# Side-chain recognition between a helical minibinder and HK97 gp6

The target is head completion protein gp6 from Enterobacteria phage HK97.

Target sequence: MAIDVLDVISLSLFKQQIEFEEDDRDELITLYAQAAFDYCMRWCDEPAWKVAADIPAAVKGAVLLVFADMFEHRTAQSEVQLYENAAAERMMFIHRNWRGKAESEEGS

Starting binder sequence: SRPSAVMERFERAIKEFGKAALALDADPKNKKARRAAEKYAQVAEDLYEEAKALYEEVKGGGLGKEAKLAVKQVAAGLKIVREELKMIRAQ

Backbone model:
């Protein structure tokens, strides 16, 4: 929650991912970018990631993939329900916290 | 708990496998990384068998749900490890 998605991945890069060049949807694009980032953060559940620089490059790639899925299907899906994305999971799994909930709660 | 201990060991194996896989992306001829990828993939395989055996041992008791979750999580992670190892071996 403390990490701003746009400190991790630029808005320009999100727009490139969906091939959108105009500026009139920046707020909407940012909303989906934040949703995709939050999904990947919850999936990885890694308490050691305190600042944008802590986020692994592969996880940033996964955020872009999840973002594109969310944006592409925005009119067919009215809820914020997250999509299963095998490619994104393959990029993130080595960075996922497999230790269990007790360690993630202590976060330090 | 015993299921939690399995998951900690699985995470170590996943992280070591991932480090090896990244090293091989940078240098496919890295023999040390290739051996590490094989080693930790096998550790992940062994942990899957251990998780299943643990679940069968405790499924009727208070740890049954935690052990079942551990089996599911290890299986999911191992599927990814197997796919990555297949690509590594094909290099």
């Amino acid at each position: 929650m403390a990490i701003d998605v746009l400190d991790v991945i630029s808005l320009s890069l999100f727009k490139q991912q969906i091939e959108f060049e105009e500026d009139d949807r920046d707020e909407l694009i940012t909303l989906y970018a934040q949703a995709a980032f939050d999904y990947c953060m919850r999936w990885c559940d890694e308490p050691a990631w305190k600042v944008a620089a802590d986020i692994p490059a592969a996880v940033k790639g996964a955020v872009l993939l999840v973002f594109a899925d969310m944006f592409e299907h925005r009119t067919a899906q009215s809820e914020v329900q997250l999509y299963e994305n095998a490619a994104a999971e393959r990029m993130m799994f080595i960075h996922r916290n497999w230790r269990g909930k007790a360690e993630s709660e202590e976060g330090s | 708990s015993r299921p939690s201990a399995v998951m900690e060991r699985f995470e170590r194996a996943i992280k070591e496998f991932g480090k090896a896989a990244l090293a091989l992306d940078a240098d496919p001829k890295n023999k040390k990384a290739r051996r590490a990828a094989e080693k930790y993939a096998q550790v992940a395989e062994d942990l899957y068998e251990e998780a299943k055996a643990l679940y069968e041992e405790v499924k009727g008791g208070g740890l049954g749900k935690e052990a079942k979750l551990a089996v599911k999580q290890v299986a999911a992670g191992l599927k990814i490890v197997r796919e990555e190892l297949k690509m590594i071996r094909a290099q």

Every structure and binding outcome described here is a prediction, with no experimental measurement behind it.

## The binder's first and third helices

The first candidate changes methionine 7 to valine and lysine 15 to leucine in helix 1, and methionine 87 to glutamate in helix 3. Predicted binding is weaker than for the starting design, which remains the incumbent, the best design so far. Neither binder can be placed reliably on gp6, so contacts cannot explain the difference.

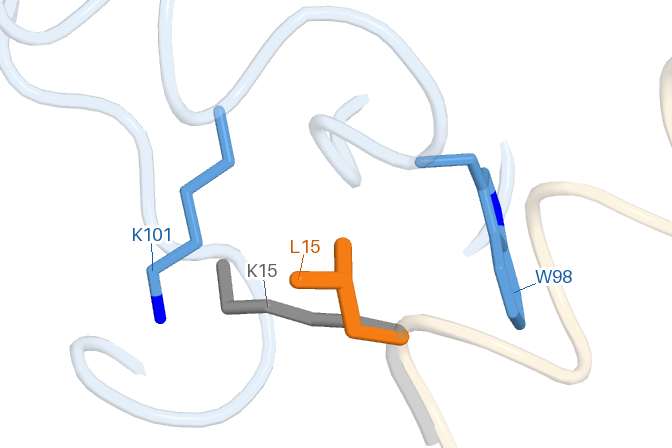
Lysine 15 to leucine is shown with target Trp98 and Lys101, the old binder overlaid on the new pose, with the old side chain gray, the new one orange and target residues blue. These views use one predicted model apiece and draw its polar contacts as dashes; the text goes by what most predictions agree on, which may be fewer bonds.

Changing lysine 15 to tryptophan in helix 1 and glutamine 73 to isoleucine in helix 3 is predicted to impair binding. Both substitutions exchange polar groups for hydrophobic surface, but the binding geometry stays uncertain.

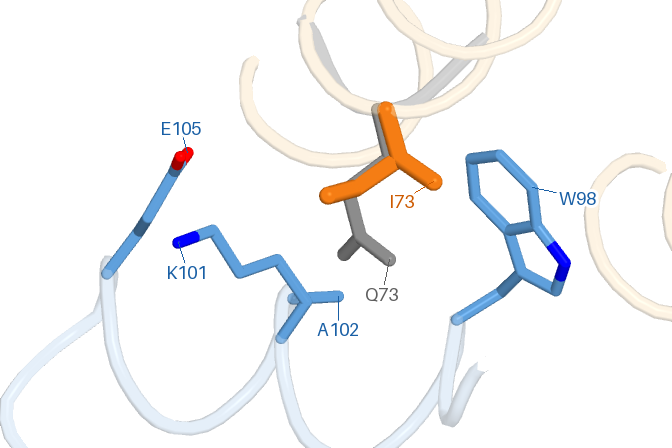
Glutamine 73 to isoleucine is overlaid beside target Trp98, Lys101, Ala102 and Glu105.

With glutamate 8 to tyrosine in helix 1 and isoleucine 80 to tryptophan in helix 3, computed binding goes down. Large aromatic rings often anchor interfaces, yet these two yield no convincing placement.

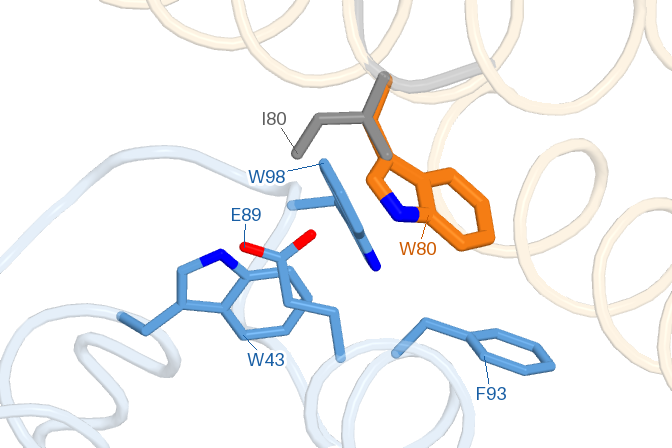
Isoleucine 80 to tryptophan is overlaid among target Trp43, Glu89, Phe93 and Trp98.

The next candidate pairs glutamate 11 to serine with isoleucine 14 to phenylalanine, a turn apart in helix 1, and its predicted affinity is lower. It sheds a charge and gains a ring, but the model is too uncertain to implicate either.

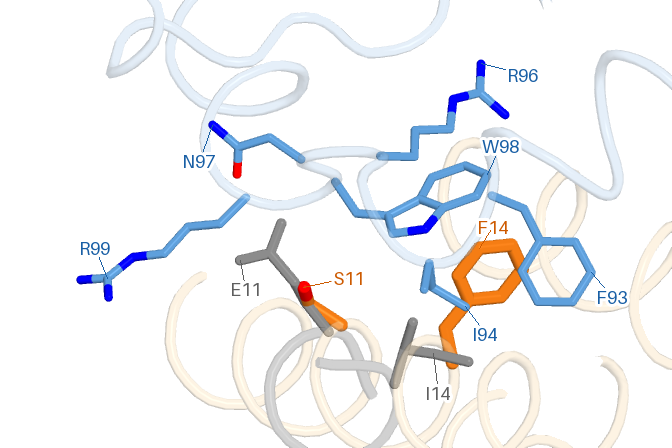
Isoleucine 14 to phenylalanine and glutamate 11 to serine appear with target Phe93, Ile94, Trp98 and Arg99.

Together, isoleucine 14 to leucine and glycine 18 to phenylalanine in helix 1 and glycine 77 to alanine in helix 3 are predicted to destabilize the complex. Replacing glycine generally steadies a helix, though no dependable binding mode emerges here.

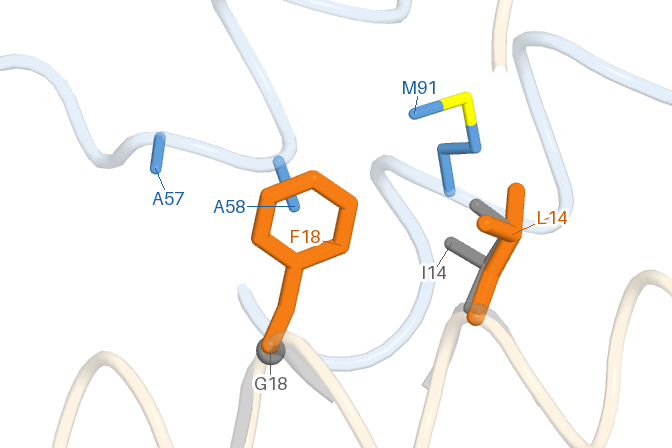
Glycine 18 to phenylalanine and isoleucine 14 to leucine are overlaid near target Ala57, Ala58 and Met91.

Early in helix 1, another candidate combines serine 4 to glutamine, glutamate 8 to tryptophan and phenylalanine 10 to glutamine. Predicted binding is weaker, and there are no trustworthy contacts to interpret.

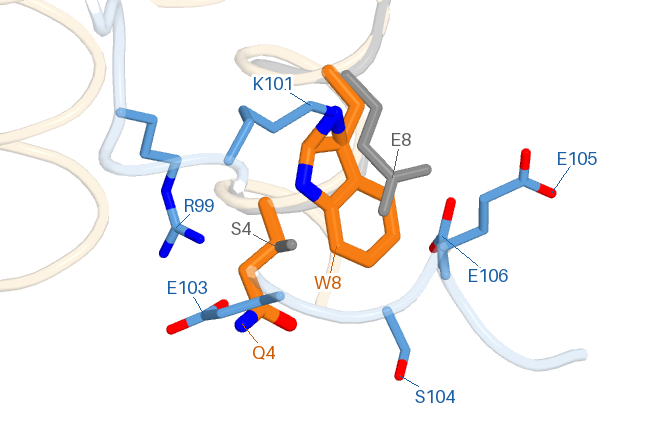
Glutamate 8 to tryptophan and serine 4 to glutamine are overlaid beside target Arg99, Lys101, Glu103 and Glu105.

Changing methionine 7 to isoleucine and isoleucine 14 to asparagine, both in helix 1, lowers predicted affinity. Position 14 becomes polar, but the unresolved pose leaves the cause open. The starting design is still the incumbent.

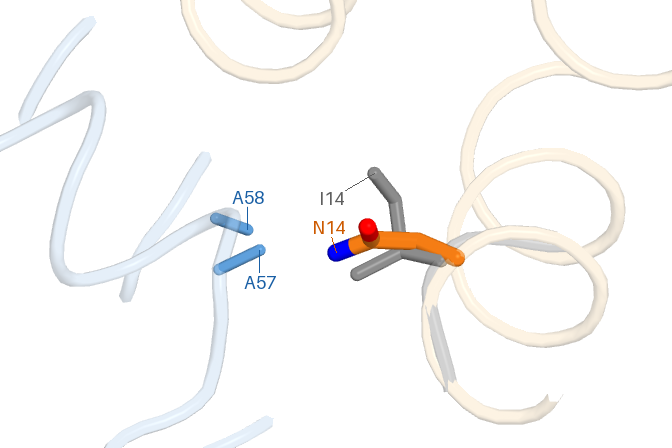
Isoleucine 14 to asparagine is overlaid near target Ala57 and Ala58.

## The target surface around Phe93

Alanine 21 to leucine in helix 1 comes with isoleucine 80 to histidine and glutamate 84 to histidine in helix 3. Predicted binding is far stronger, and this candidate becomes the incumbent.

The complex now has a well-defined geometry. Binder Leu21 rests against target Arg90 and Phe93. Binder His80 lies among the target's Trp43, Phe93 and Trp98 and hydrogen-bonds to its Arg96. Binder His84 contacts the target's Ala86, Arg90 and Phe93 and hydrogen-bonds to its Glu89.

All three new side chains thus converge on one aromatic ring. Histidine plausibly suits this mixed surface by offering both a flat face and polar nitrogens, and removing binder Glu84 may avoid repulsion from target Glu89. The substitutions arrive together, however, so their shares of the gain are unknown.

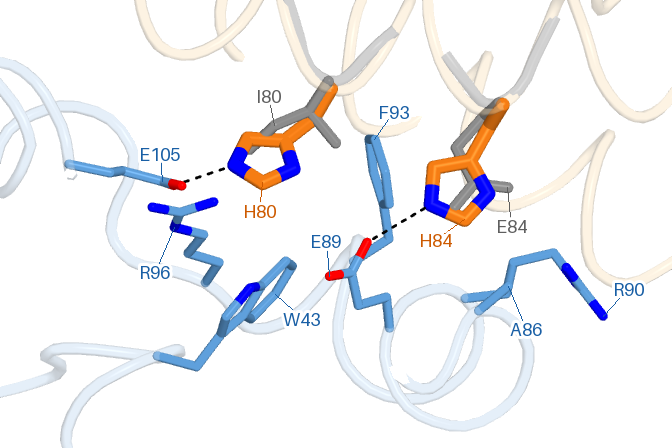
Isoleucine 80 to histidine and glutamate 84 to histidine are overlaid among target Trp43, Ala86, Glu89, Arg90, Phe93 and Arg96.

Histidine 80 to lysine, on its own, is predicted to improve binding and is carried forward. The binder residue gives up its contact with target Trp43 and its hydrogen bond to target Arg96, but forms salt bridges with target Glu84 and Glu89. It still lies against target Phe93 and Trp98, and binder Met7 also reaches that tryptophan. Lysine probably fits because its hydrocarbon stem can cover the rings while its charged tip meets the acids.

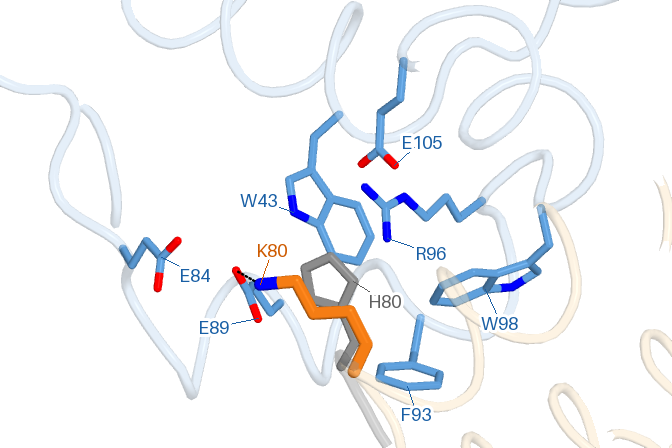
Histidine 80 to lysine appears with target Trp43, Glu84, Glu89, Phe93, Arg96 and Trp98.

Leucine 21 to isoleucine leaves predicted affinity essentially unchanged, so the incumbent keeps leucine. Both isomers contact target Arg90 and Phe93, suggesting that the position of the branch matters little. Elsewhere, binder Tyr48 and Ala75 reach target Ser108 and Glu105 respectively, while binder Met7 leaves target Trp98, with no evident net benefit.

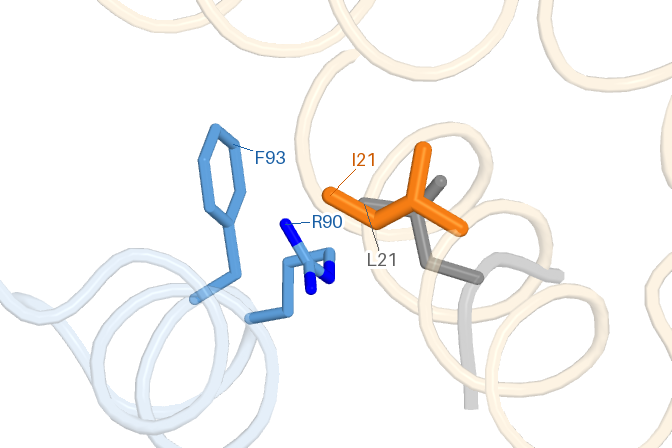
Leucine 21 to isoleucine is shown with target Arg90 and Phe93.

## The target's charged residues Glu84, Glu89 and Arg99

Serine 4 to aspartate and leucine 22 to isoleucine in helix 1 accompany lysine 80 to histidine in helix 3. Computed binding goes down, and the incumbent stands. Binder Asp4 forms a salt bridge with target Arg99, which serine only grazes, and position 22 stays peripheral. Binder His80 recovers its contacts with target Trp43 and Arg96 but forfeits both of lysine's salt bridges. That loss is the likeliest cause, given the earlier direct comparison of these two residues.

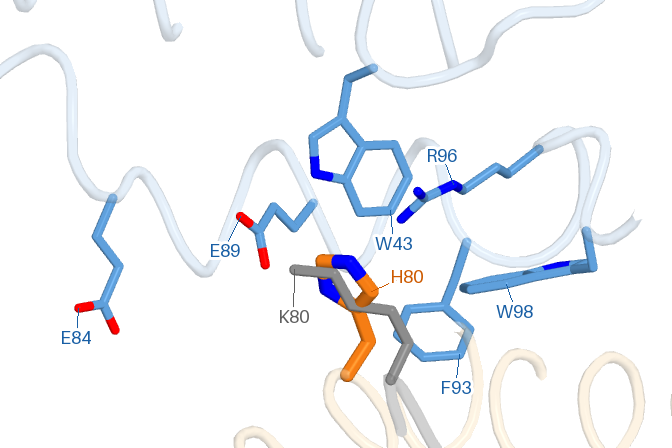
Lysine 80 to histidine appears with target Trp43, Glu84, Glu89, Phe93, Arg96 and Trp98.

Pairing serine 4 to aspartate with histidine 84 to phenylalanine is predicted to destabilize the complex severely, and the candidate is set aside. Binder Asp4 again pairs with target Arg99. Binder Phe84 occupies much the same patch as histidine but cannot hydrogen-bond to target Glu89, and binder Leu21 and Asp25 lose their packing against target Arg90. A larger, nonpolar ring pressed against a carboxylate may both deprive it of a partner and disturb the neighboring fit, although this substitution is not tested alone.

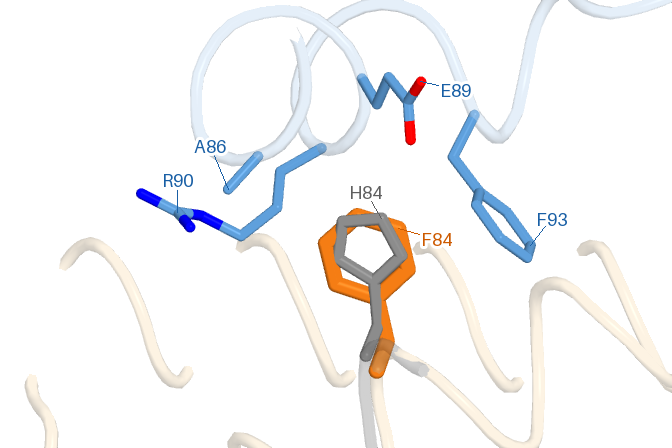
Histidine 84 to phenylalanine is shown with target Ala86, Glu89, Arg90 and Phe93.

When serine 4 to aspartate is joined by glutamate 83 to lysine in helix 3, predicted affinity is slightly higher, and both enter the incumbent. Binder Glu83 holds a negative charge close to target Glu84 and Glu89, whereas Lys83 forms salt bridges with both. Binder Asp4 adds its bridge to target Arg99, while binder Met7 slips off target Trp98. Better charge complementarity is a reasonable explanation, but the small gain cannot be assigned to either substitution.

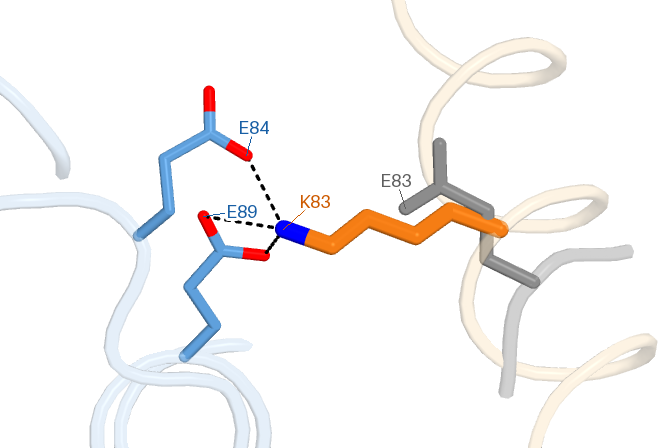
Glutamate 83 to lysine appears with target Glu84 and Glu89.

## The surroundings of target Trp98

Glycine 61 to aspartate in a binder loop, with lysine 65 to glutamate and glycine 77 to asparagine in helix 3, is predicted to impair binding, and none is retained. Positions 61 and 65 make no persistent contact with gp6 before or after. Binder Gly77 only brushes target Trp98, whereas Asn77 lies against it and hydrogen-bonds to its backbone and to target Arg96.

Other contacts shift as well. Binder Glu11 and Lys15 meet target Trp98, and binder Leu69 replaces Lys72 against target Ala102. Target Arg99 loses both its packing with binder Met7 and its salt bridge with binder Glu11. These losses, or the added negative charge, may outweigh the new hydrogen bonds.

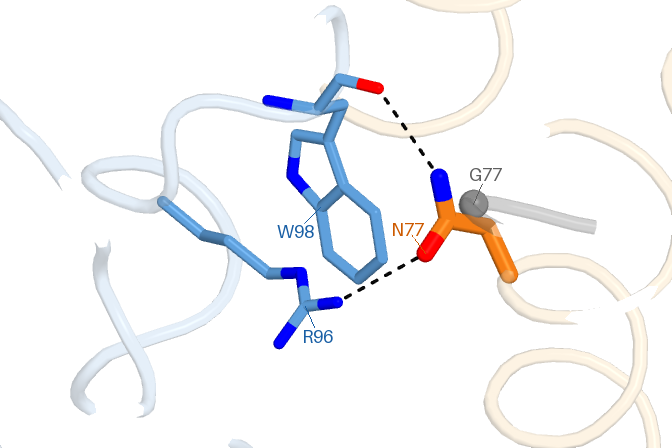
Glycine 77 to asparagine is shown with target Arg96 and Trp98.

With isoleucine 14 to alanine in helix 1, computed binding stays about level, and the incumbent keeps isoleucine. The smaller side chain holds on to target Trp98 but no longer reaches target Phe93. Binder Phe10, Glu11 and Lys15 gather against the tryptophan. This may compensate for that loss, for the broken salt bridge between binder Glu11 and target Arg99, and for the packing and backbone hydrogen bond that binder Lys72 loses with target Ala102 and Glu103.

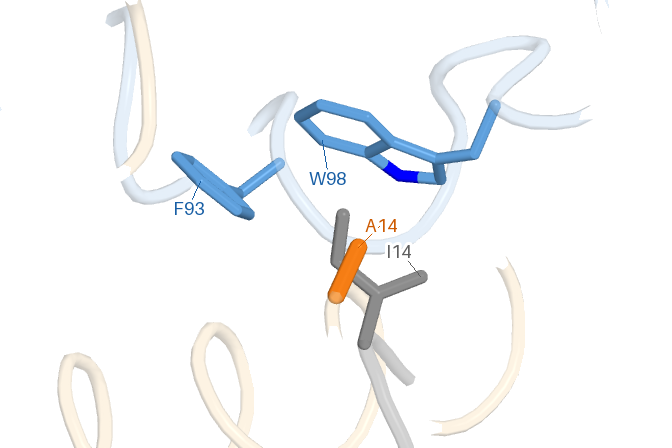
Isoleucine 14 to alanine appears with target Phe93 and Trp98.

## The interface as a whole

The best design overall carries Asp4, Leu21, Lys80, Lys83 and His84. Its predicted binding is far stronger than that of the starting design, and its interface is modelled with confidence.

Final binder sequence: SRPDAVMERFERAIKEFGKALLALDADPKNKKARRAAEKYAQVAEDLYEEAKALYEEVKGGGLGKEAKLAVKQVAAGLKKVRKHLKMIRAQ

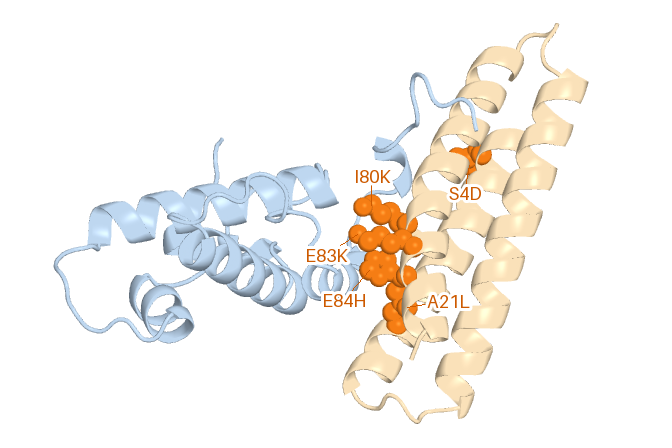
The whole final complex shows the target in pale blue and the binder in pale orange, with side chains that differ from the start as orange spheres.

The predictions favor a binder whose first and third helices surround target Phe93 with hydrophobic surface, supplied here by binder Ile14, Phe17, Leu21, Val81 and the stem of Lys80. Position 21 accepts leucine or isoleucine, and position 14 tolerates alanine.

Around that center, they favor matching polarity. Lysines at binder positions 80 and 83 answer the target's acids, with both reaching its Glu89 and Lys83 also reaching its Glu84 in the final model. Histidine at binder position 84 combines packing with a hydrogen bond. Acidic residues on helix 1 meet the target's arginines: binder Asp4 and Glu11 pair with Arg99, and binder Asp25 with Arg90. Binder Lys72, Gln73, Ala75 and Ala76 extend the interface along target residues 99 to 103.

On the less certain evidence of combined substitutions, the predictions argue against acids at binder positions 83 and 84, phenylalanine in place of binder His84, and extra contacts around position 77 that come at the expense of those with target Arg99.